# Changes to an antibody Fv against a phage tail lysozyme domain

The surface covered by this antibody Fv consisted mainly of two helical stretches and an adjoining loop, with aromatic side chains lying beside charged ones. It belonged to a phage tail lysozyme domain-containing protein from an Alphaproteobacteria bacterium.

Target sequence: MLPPYWHFEQHHIKAIVDTAYEESGFRPCVKSRDGSVGLWQWRGSRRVYLHWRANTPATTCVSAESQVRFMIDELLTRREASAFFAARDYHTARSIFVRGFEVRRADLIRRAGL

Starting Fv: VH: EVQLVESGGGLMRPGGSLKLSCAASGFTLGNYSMSWVRQTPEKRLEWVAYIFRLEGTTYYADTEKGRFTISRDNAKNTLYLQLSSLKIEDTAMYYCVRVEFLSQRLEYWGQGTSVTVSS VL: DIKMTQSPSSMYASLGERVTFTCKASQDVKNVLSWFQQRPGKSPKTLIYRASKLDDGVPSRFSGSGSGQDYSLTISSLEYEDMGVYFCLQNSRQPSTFGGGTKLELK

A model of the two together, with the target as the first chain:
């Protein structure tokens, strides 16, 4: 059962925010060399879905508000959502959050584990 | 078991109005994005309208903007499409579709309900 | 709007034959493309999503490929139940748009 997405605890919020800092330095319009964009560095199909949802061309920066809304919707869809909301501390929540998004960035994961 | 059953189609004159219904079962409608897709007599498929899960943000094809309204009643587990100012070119089979809300993948289609607009 | 072109509008094939459908987009749809089958008198059914992923319950004789603007659906060995119309759909940009379809008939 998916918990209501309104039940973010402080450690959940900090995990999400710190990930945005690590990925983008809180810069919503940043574009990385590998084609990743925005606060949580969406690429590939996920970047297309972000732009479809925001109804913006791929060359247009998606507003920070739209990025936050999309991140929450993604989080609530992933099979890791239940584990994320059940996490009782920052490090567990952060690990689950990063792993949930990093699955779609398998080349970065492989690079880290050469 | 997911089921989508459309109803409310019929024969209409140009300028008329009609409300289509889609009764959903096997899932809670408000937790899923939903769409209306129509198929013309020439068998062309056209996206018509979309309602996002939960908060219910709506999107419309440009040609139908302002004439059609997608809505839902979560208590009745029912999706609606209000057709107004009908034109002959609105003649089509109208399908209710459950949509994966991230990718917009079309997951389940109903059987369709027929709308015919003729003078 | 992104125009999706399917040609030819119809084709004939024999049972057991390898059949390939094509779909061309007016711009890069970044593999956010689906294929549908509509059997005579039935509503459409999803076969393929994200260009190459089989939907649940779809026989393994169906496969999808392509990238950019050019996509294909292949039936490796045609069966009688495969008769119908095949459509592509892009969900890369609003409005999501369908191809015009290709009707598959038995020789």
């Amino acid at each position: 059962m998916l918990p209501p997405y309104w039940h973010f605890e402080q450690h959940h919020i900090k995990a999400i925010v710190d990930t945005a800092y690590e990925e983008s330095g809180f810069r919503p319009c940043v574009k990385s060399r590998d084609g990743s964009v925005g606060l949580w560095q969406w690429r590939g199909s996920r970047r297309v879905y972000l732009h479809w949802r925001a109804n913006t061309p791929a060359t247009t920066c998606v507003s920070a508000e739209s990025q936050v809304r999309f991140m929450i919707d993604e989080l609530l869809t992933r099979r890791e959502a239940s584990a994320f909301f059940a996490a009782r501390d920052y490090h567990t929540a952060r690990s689950i959050f990063v792993r949930g998004f990093e699955v779609r960035r398998a080349d970065l994961i492989r690079r880290a584990g050469l | 078991e997911v089921q989508l059953v459309e109803s409310g189609g019929g024969l209409m004159r140009p300028g008329g109005s009609l409300k289509l219904s889609c009764a959903a079962s096997g899932f809670t409608l408000g937790n899923y994005s939903m769409s209306w897709v129509r198929q013309t007599p020439e068998k062309r498929l056209e996206w018509v309208a979309y309602i996002f899960r939960l908060e219910g943000t709506t999107y419309y094809a440009d040609t139908e903007k302002g004439r059609f309204t997608i809505s839902r009643d979560n208590a009745k587990n029912t999706l609606y499409l209000q057709l107004s100012s009908l034109k002959i070119e609105d003649t089509a089979m109208y399908y209710c579709v459950r949509v994966e809300f991230l990718s917009q993948r079309l997951e389940y289609w109903g059987q369709g309900t027929s709308v015919t607009v003729s003078s | 709007d992104i125009k999706m072109t399917q040609s030819p509008s119809s084709m004939y094939a024999s049972l057991g034959e390898r059949v390939t459908f094509t779909c061309k987009a007016s711009q890069d749809v970044k593999n956010v493309l689906s294929w549908f089958q509509q059997r005579p008198g039935k509503s459409p059914k999803t076969l393929i999503y994200r260009a190459s992923k089989l939907d649940d319950g779809v026989p393994s004789r169906f496969s999808g490929s392509g990238s950019g603007q050019d996509y294909s659906l292949t039936i490796s060995s045609l069966e009688y139940e495969d008769m119908g119309v095949y459509f592509c759909l892009q969900n890369s940009r609003q409005p999501s748009t369908f191809g015009g379809g290709t009707k598959l008939e038995l020789k």

All structures and binding effects described here were computed, and none was measured. Numbering is sequential along each chain. Binder residues carry the prefix VH or VL; all others are the target's.

Initially, VH Y50, VH Q104, VL Q94 and VL S96 surrounded target W52, while VH F52 and VH F101 reached D73. Each variant was compared with the reference, the best design up to that point.

## VH S to D at position 33; VL K to Y at position 30

The pair gave a predicted gain and became the reference. In CDR-H1, VH S33 had lacked a steady partner, whereas the aspartate formed a salt bridge with target R53. VL Y30 lay against V48, as the lysine had. Charge pairing plausibly helped, although the changes came together and the pose shifted.

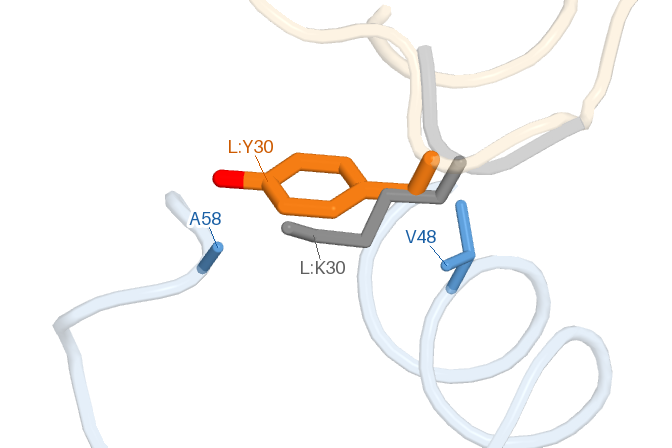
VL K to Y at position 30 near V48 and A58, with the old side chain gray, the new orange and target residues blue. The close-ups each come from a single predicted structure, whose polar contacts are dashed; a bond that most other predictions lack is treated as absent in the text.

## VH F to L at position 52; VL S to G at position 92

Predicted binding was sharply reduced, and the complex could not be modelled reliably. VH F52 had rested against target W52 and R53, while VL S92 had only grazed the surface. Either altered packing or a more flexible CDR-L3 could have been responsible.

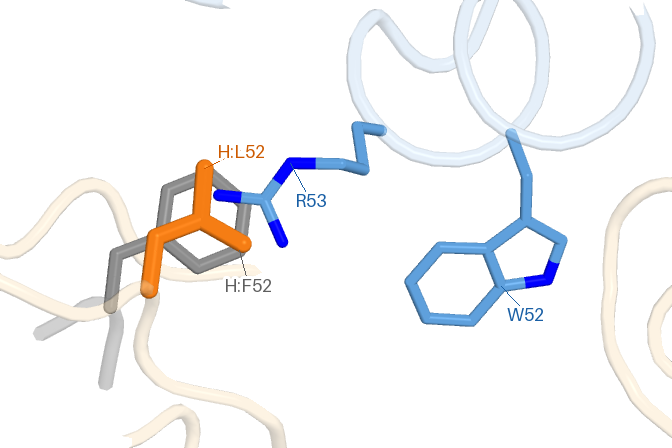
VH F to L at position 52, with target W52 and R53.

## VH F to L at position 101; VL S to A at position 96

This variant was less likely to bind, by the model. In CDR-H3, VH F101 had spanned target R53, F70, D73, E74 and T77; the smaller leucine reached only R53 and D73. Alanine removed the hydrogen bond from VL S96 to W52. A new salt bridge between VH R53 and D73 apparently compensated too little.

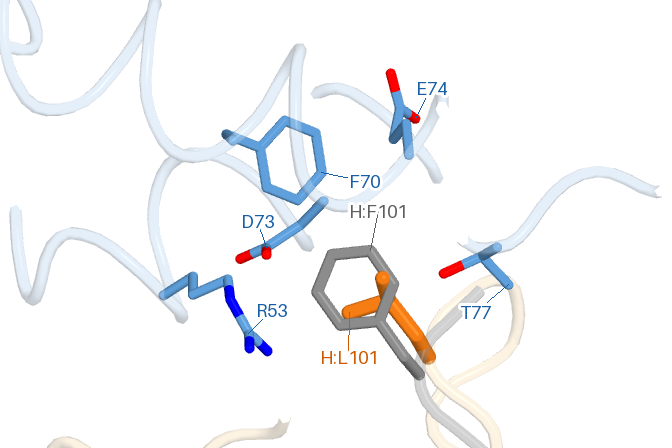
VH F to L at position 101, with target R53, F70, D73, E74 and T77.

## VH S to F at position 103; VL S to W at position 96

A large predicted loss followed, with no dependable placement of the Fv. VH S103 had hydrogen-bonded to Y49 through its backbone, and VL S96 to W52. One or both sites probably lacked room for a ring.

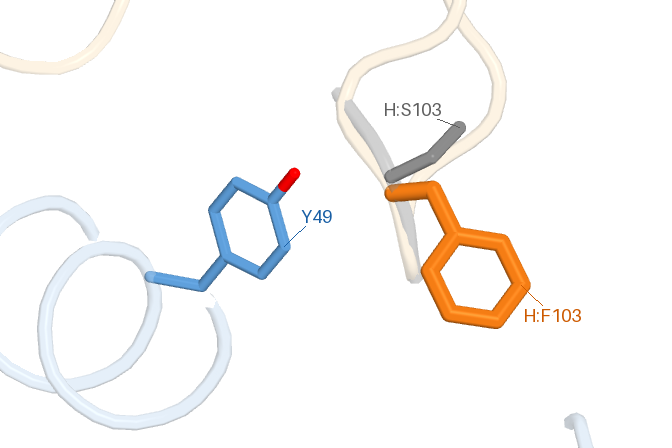
VH S to F at position 103, with Y49.

## VH F to V at position 52 and F to L at position 101

Predicted binding was essentially unchanged, so the reference stayed. VH V52 lost contact with W52, and VH L101 again covered less surface. Salt bridges from VH R53 to D73 and VH E55 to R69 appeared, perhaps offsetting the lost packing.

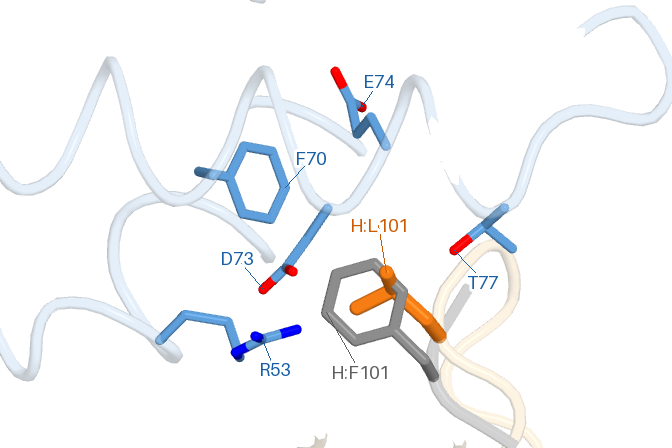
VH F to L at position 101 beside target R53, F70, D73, E74 and T77.

## VH Y to H at position 50, L to R at position 54 and Q to E at position 104; VL N to K at position 91

The model found this variant far less likely to bind and gave no trustworthy pose. Three of the replaced residues had bordered W52. Placing charges around that ring may have been costly, though no single change could be blamed.

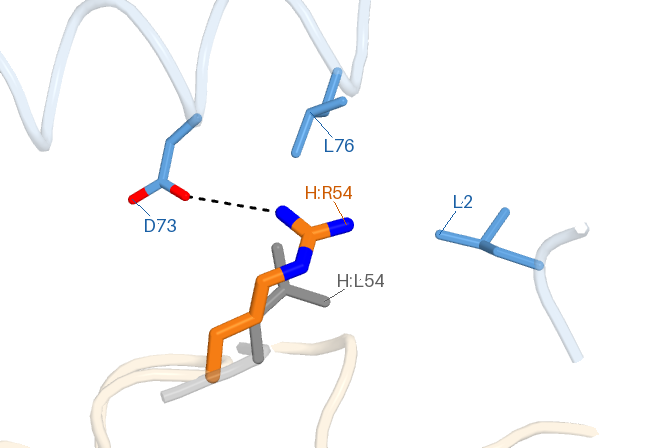
VH L to R at position 54, with L2, D73 and L76.

## VH R to P at position 53 and L to F at position 54

These CDR-H2 changes left predicted binding about level. Proline gave up the arginine's hydrogen bonds to T77 and the D73 backbone. Phenylalanine settled against D73, L76 and T77, where leucine had made little contact, suggesting an even trade of polar bonds for packing.

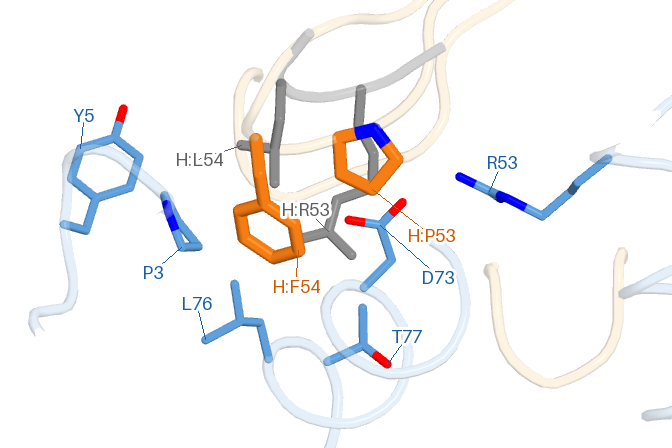
VH R to P at position 53 and L to F at position 54 near D73, L76 and T77.

## VH F to I at position 52; VL R to G at position 50

Predicted binding improved, and both changes were carried forward. VH I52 stayed against target R53 but left W52, and glycine removed the hydrogen bond from VL R50 to S45. The benefit may have been indirect: VH R53 gained a salt bridge with D73, and VH Y59 gained packing against target R53.

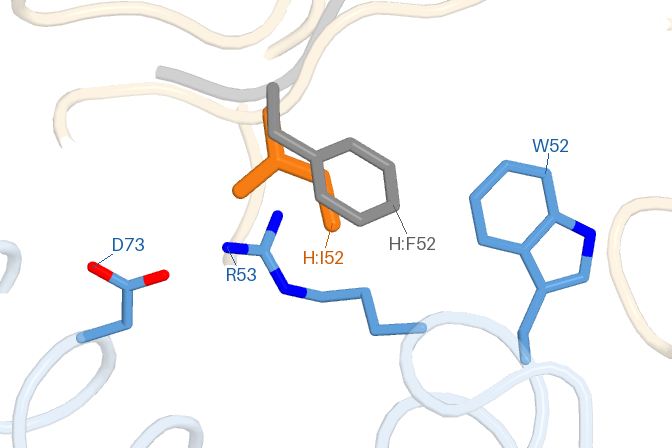
VH F to I at position 52, with target W52, R53 and D73.

## VH R to S at position 53, L to F at position 54 and Q to F at position 104; VL N to H at position 91

The result was a predicted loss. The new rings added packing, VH F54 against L76 and T77, and VH F104 and VL H91 against W52. However, serine surrendered the arginine's bonds to D73 and T77, and in the shifted pose VH D33 and VH Y59 lost their polar links to target R53. Those losses seemed to outweigh the packing.

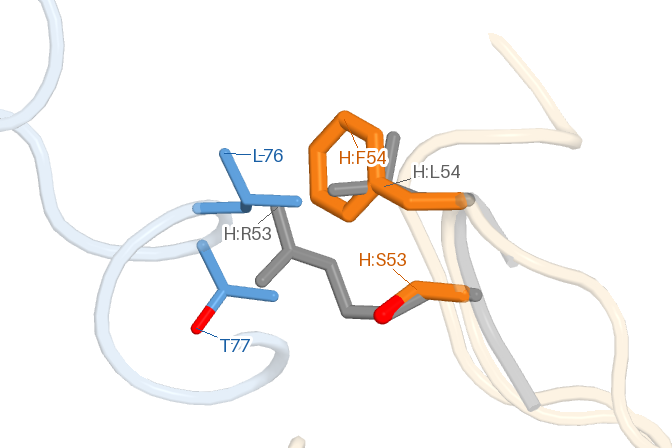
VH R to S at position 53 and L to F at position 54 near L76 and T77, with the old binder laid onto the new pose.

## VH I to T at position 52, R to K at position 53, Y to S at position 59 and F to N at position 101

Predicted binding was greatly reduced. Lysine kept the charge of VH R53 but none of its polar bonds. VH S59 lost the tyrosine's hold on target R53 and N55, and VH N101 touched Y49 in place of the phenylalanine's broad patch. The pose moved, probably because several supports went at once.

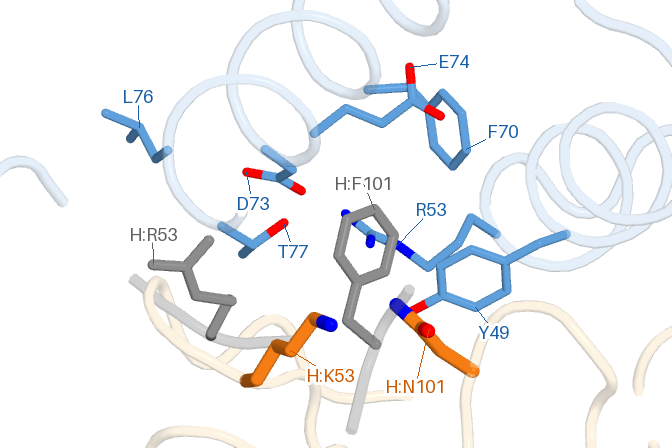
VH F to N at position 101 and R to K at position 53 near Y49, D73 and T77.

## VH R to S at position 53; VL N to Q at position 91

There was no clear predicted gain or loss. Serine again lost the bonds to D73 and T77, while VL Q91 remained as marginal as the asparagine. The Fv shifted, bringing VH D33 to Y49 and VH L54 to L76 and T77, which may have compensated.

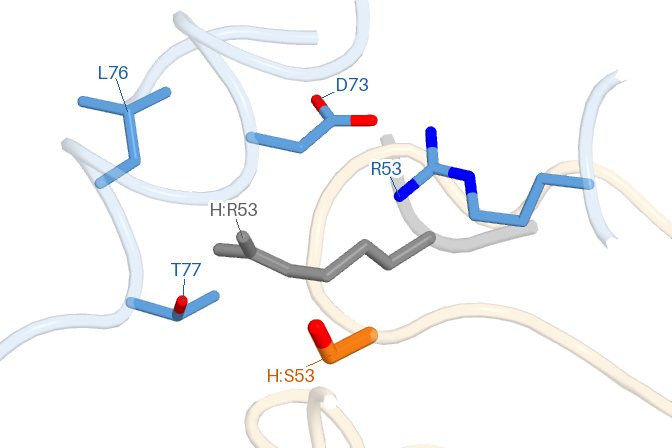
VH R to S at position 53, with target R53, D73, L76 and T77.

## VL Y to T at position 30 and V to L at position 32

This CDR-L1 pair reduced predicted binding. Threonine only brushed V48, which the tyrosine had packed against, while leucine retained the valine's contacts with V48 and Y49. Loss of the ring was a plausible cause, but a poorer leucine fit could not be excluded.

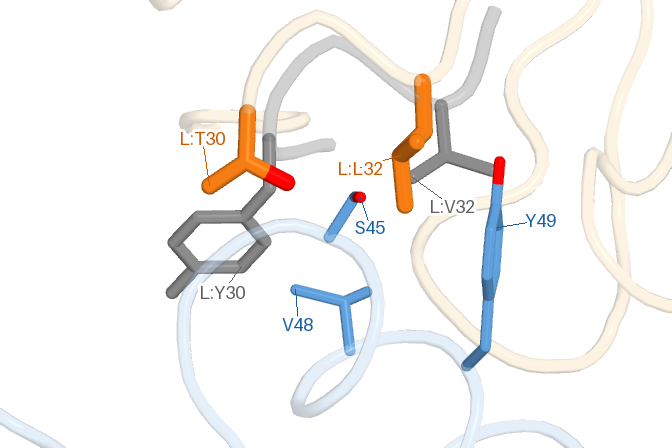
VL Y to T at position 30 and V to L at position 32, with S45, V48 and Y49.

## VH L to T at position 54; VL R to K at position 93

By the model, binding was about as likely as before. VH T54 exchanged the leucine's contact with L2 for packing against M1 and a hydrogen bond to its backbone. VL K93, like the arginine, scarcely met the target. Both sites appeared tolerant.

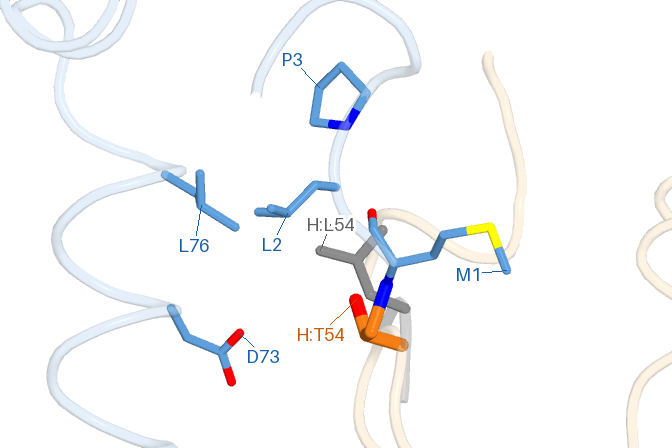
VH L to T at position 54 near M1, L2 and P3.

## VH L to E at position 102; VL R to M at position 93

Together these produced a predicted loss. VH E102 gained a salt bridge with R78 but lost the leucine's packing against E74, while VL M93 stayed peripheral. A carboxylate near the acidic E74 may have cost more than the bridge returned.

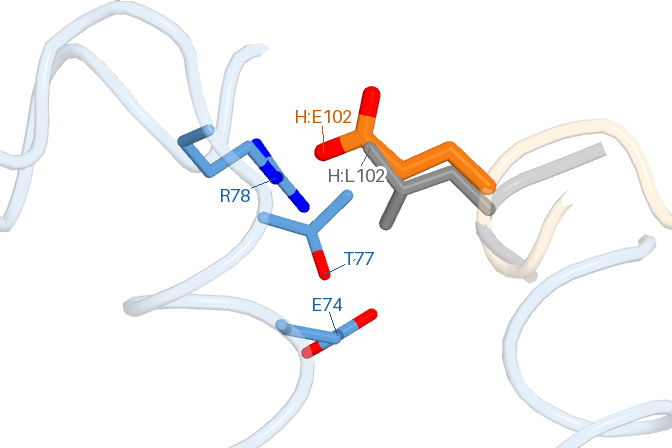
VH L to E at position 102, with E74, T77 and R78.

## VH R to Y at position 53 and Q to L at position 104

Binding became less likely in the model. Tyrosine lay against D73 without replacing the arginine's salt bridge or hydrogen bonds. VH L104 added contact with W52, but the backbone bond from VH S103 to Y49 disappeared. Here, added packing apparently did not repay the polar losses.

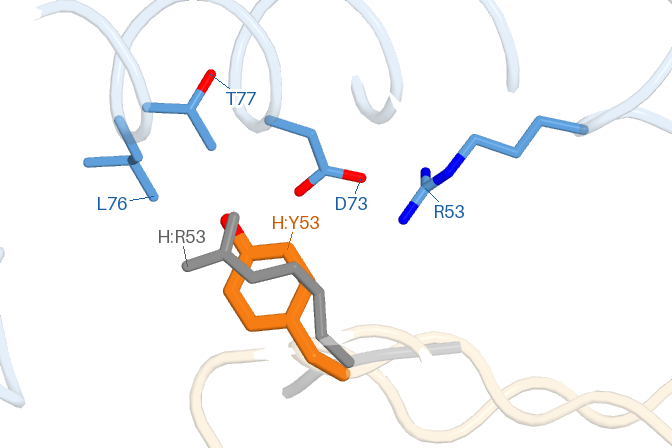
VH R to Y at position 53, with target R53, D73, L76 and T77.

## VH G to R at position 30 and L to M at position 54; VL N to L at position 91 and S to A at position 96

This set brought a predicted gain and became the reference. VL L91 packed against W52, which the asparagine had hardly reached, while VL A96 gave up the serine's hydrogen bond. VH R30 and VH M54 made only glancing contacts. As the pose shifted, VH D33 turned to Y49 and VH E55 took over the salt bridge with target R53. A less polar setting for W52 may have helped, but no change was tested alone.

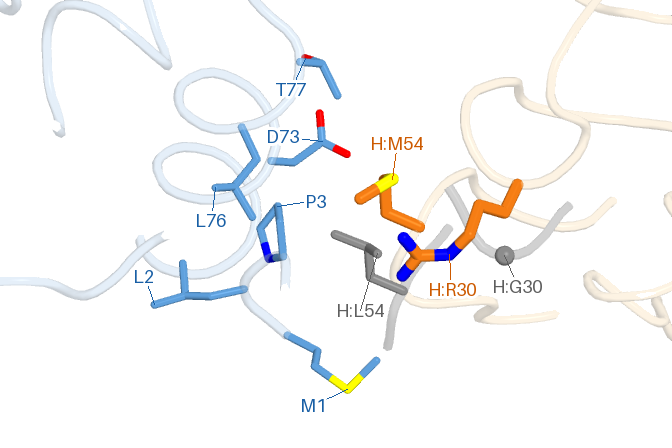
VH G to R at position 30 and L to M at position 54 near M1, L2, D73 and T77.

## VH R to F at position 30; VL Q to M at position 94

Predicted binding was reduced. VH F30 lost the arginine's faint contact with M1. VL M94 still lay against W52 and N55 but lacked the amide that had bonded to the W52 backbone, which seemed the likelier cause.

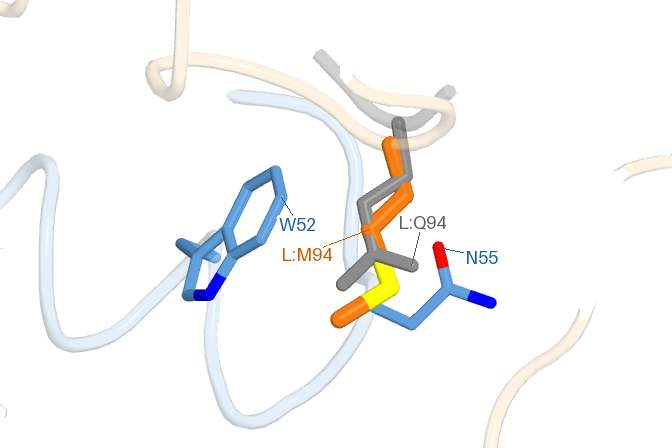
VL Q to M at position 94, with W52 and N55.

## What this target wants from a binder

The best design was the sixteenth variant, which also carried the changes of the first and eighth. Its interface was confidently modelled, and its predicted binding was greatly improved over the start.

Final Fv: VH: EVQLVESGGGLMRPGGSLKLSCAASGFTLRNYDMSWVRQTPEKRLEWVAYIIRMEGTTYYADTEKGRFTISRDNAKNTLYLQLSSLKIEDTAMYYCVRVEFLSQRLEYWGQGTSVTVSS VL: DIKMTQSPSSMYASLGERVTFTCKASQDVYNVLSWFQQRPGKSPKTLIYGASKLDDGVPSRFSGSGSGQDYSLTISSLEYEDMGVYFCLQLSRQPATFGGGTKLELK

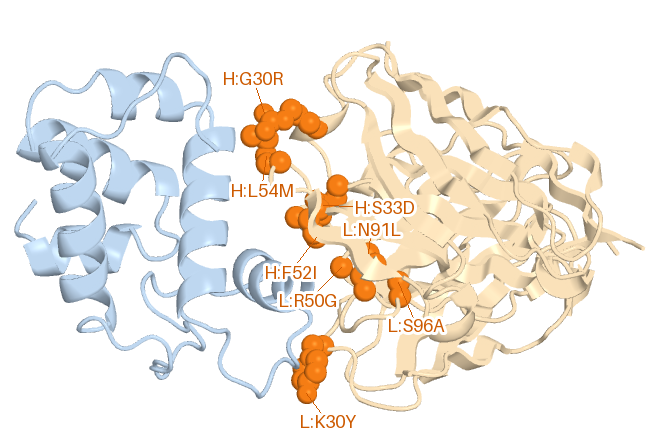
The final complex, with the target pale blue, the binder pale orange and side chains that differ from the start as orange spheres.

The predictions favored aromatic and aliphatic packing around V48, Y49 and W52, finally supplied by VH Y50, VH F101, VH L102, VL V32 and VL L91. Hydrogen bonds bordered this patch, from VL Q94 and VH Y59 to the target backbone and from VH D33 to Y49. Every improved reference offered target R53 an acidic partner, VH D33 or VH E55. VH R53 suited D73 and T77, although it was dispensable in some combinations, and VH position 54 accepted varied side chains.

The predictions disfavored variants with new charges around W52, large rings at VH position 103 and VL position 96, an acid at VH position 102, or no amide at VL position 94. Because changes always came in groups, each of these preferences remained an inference.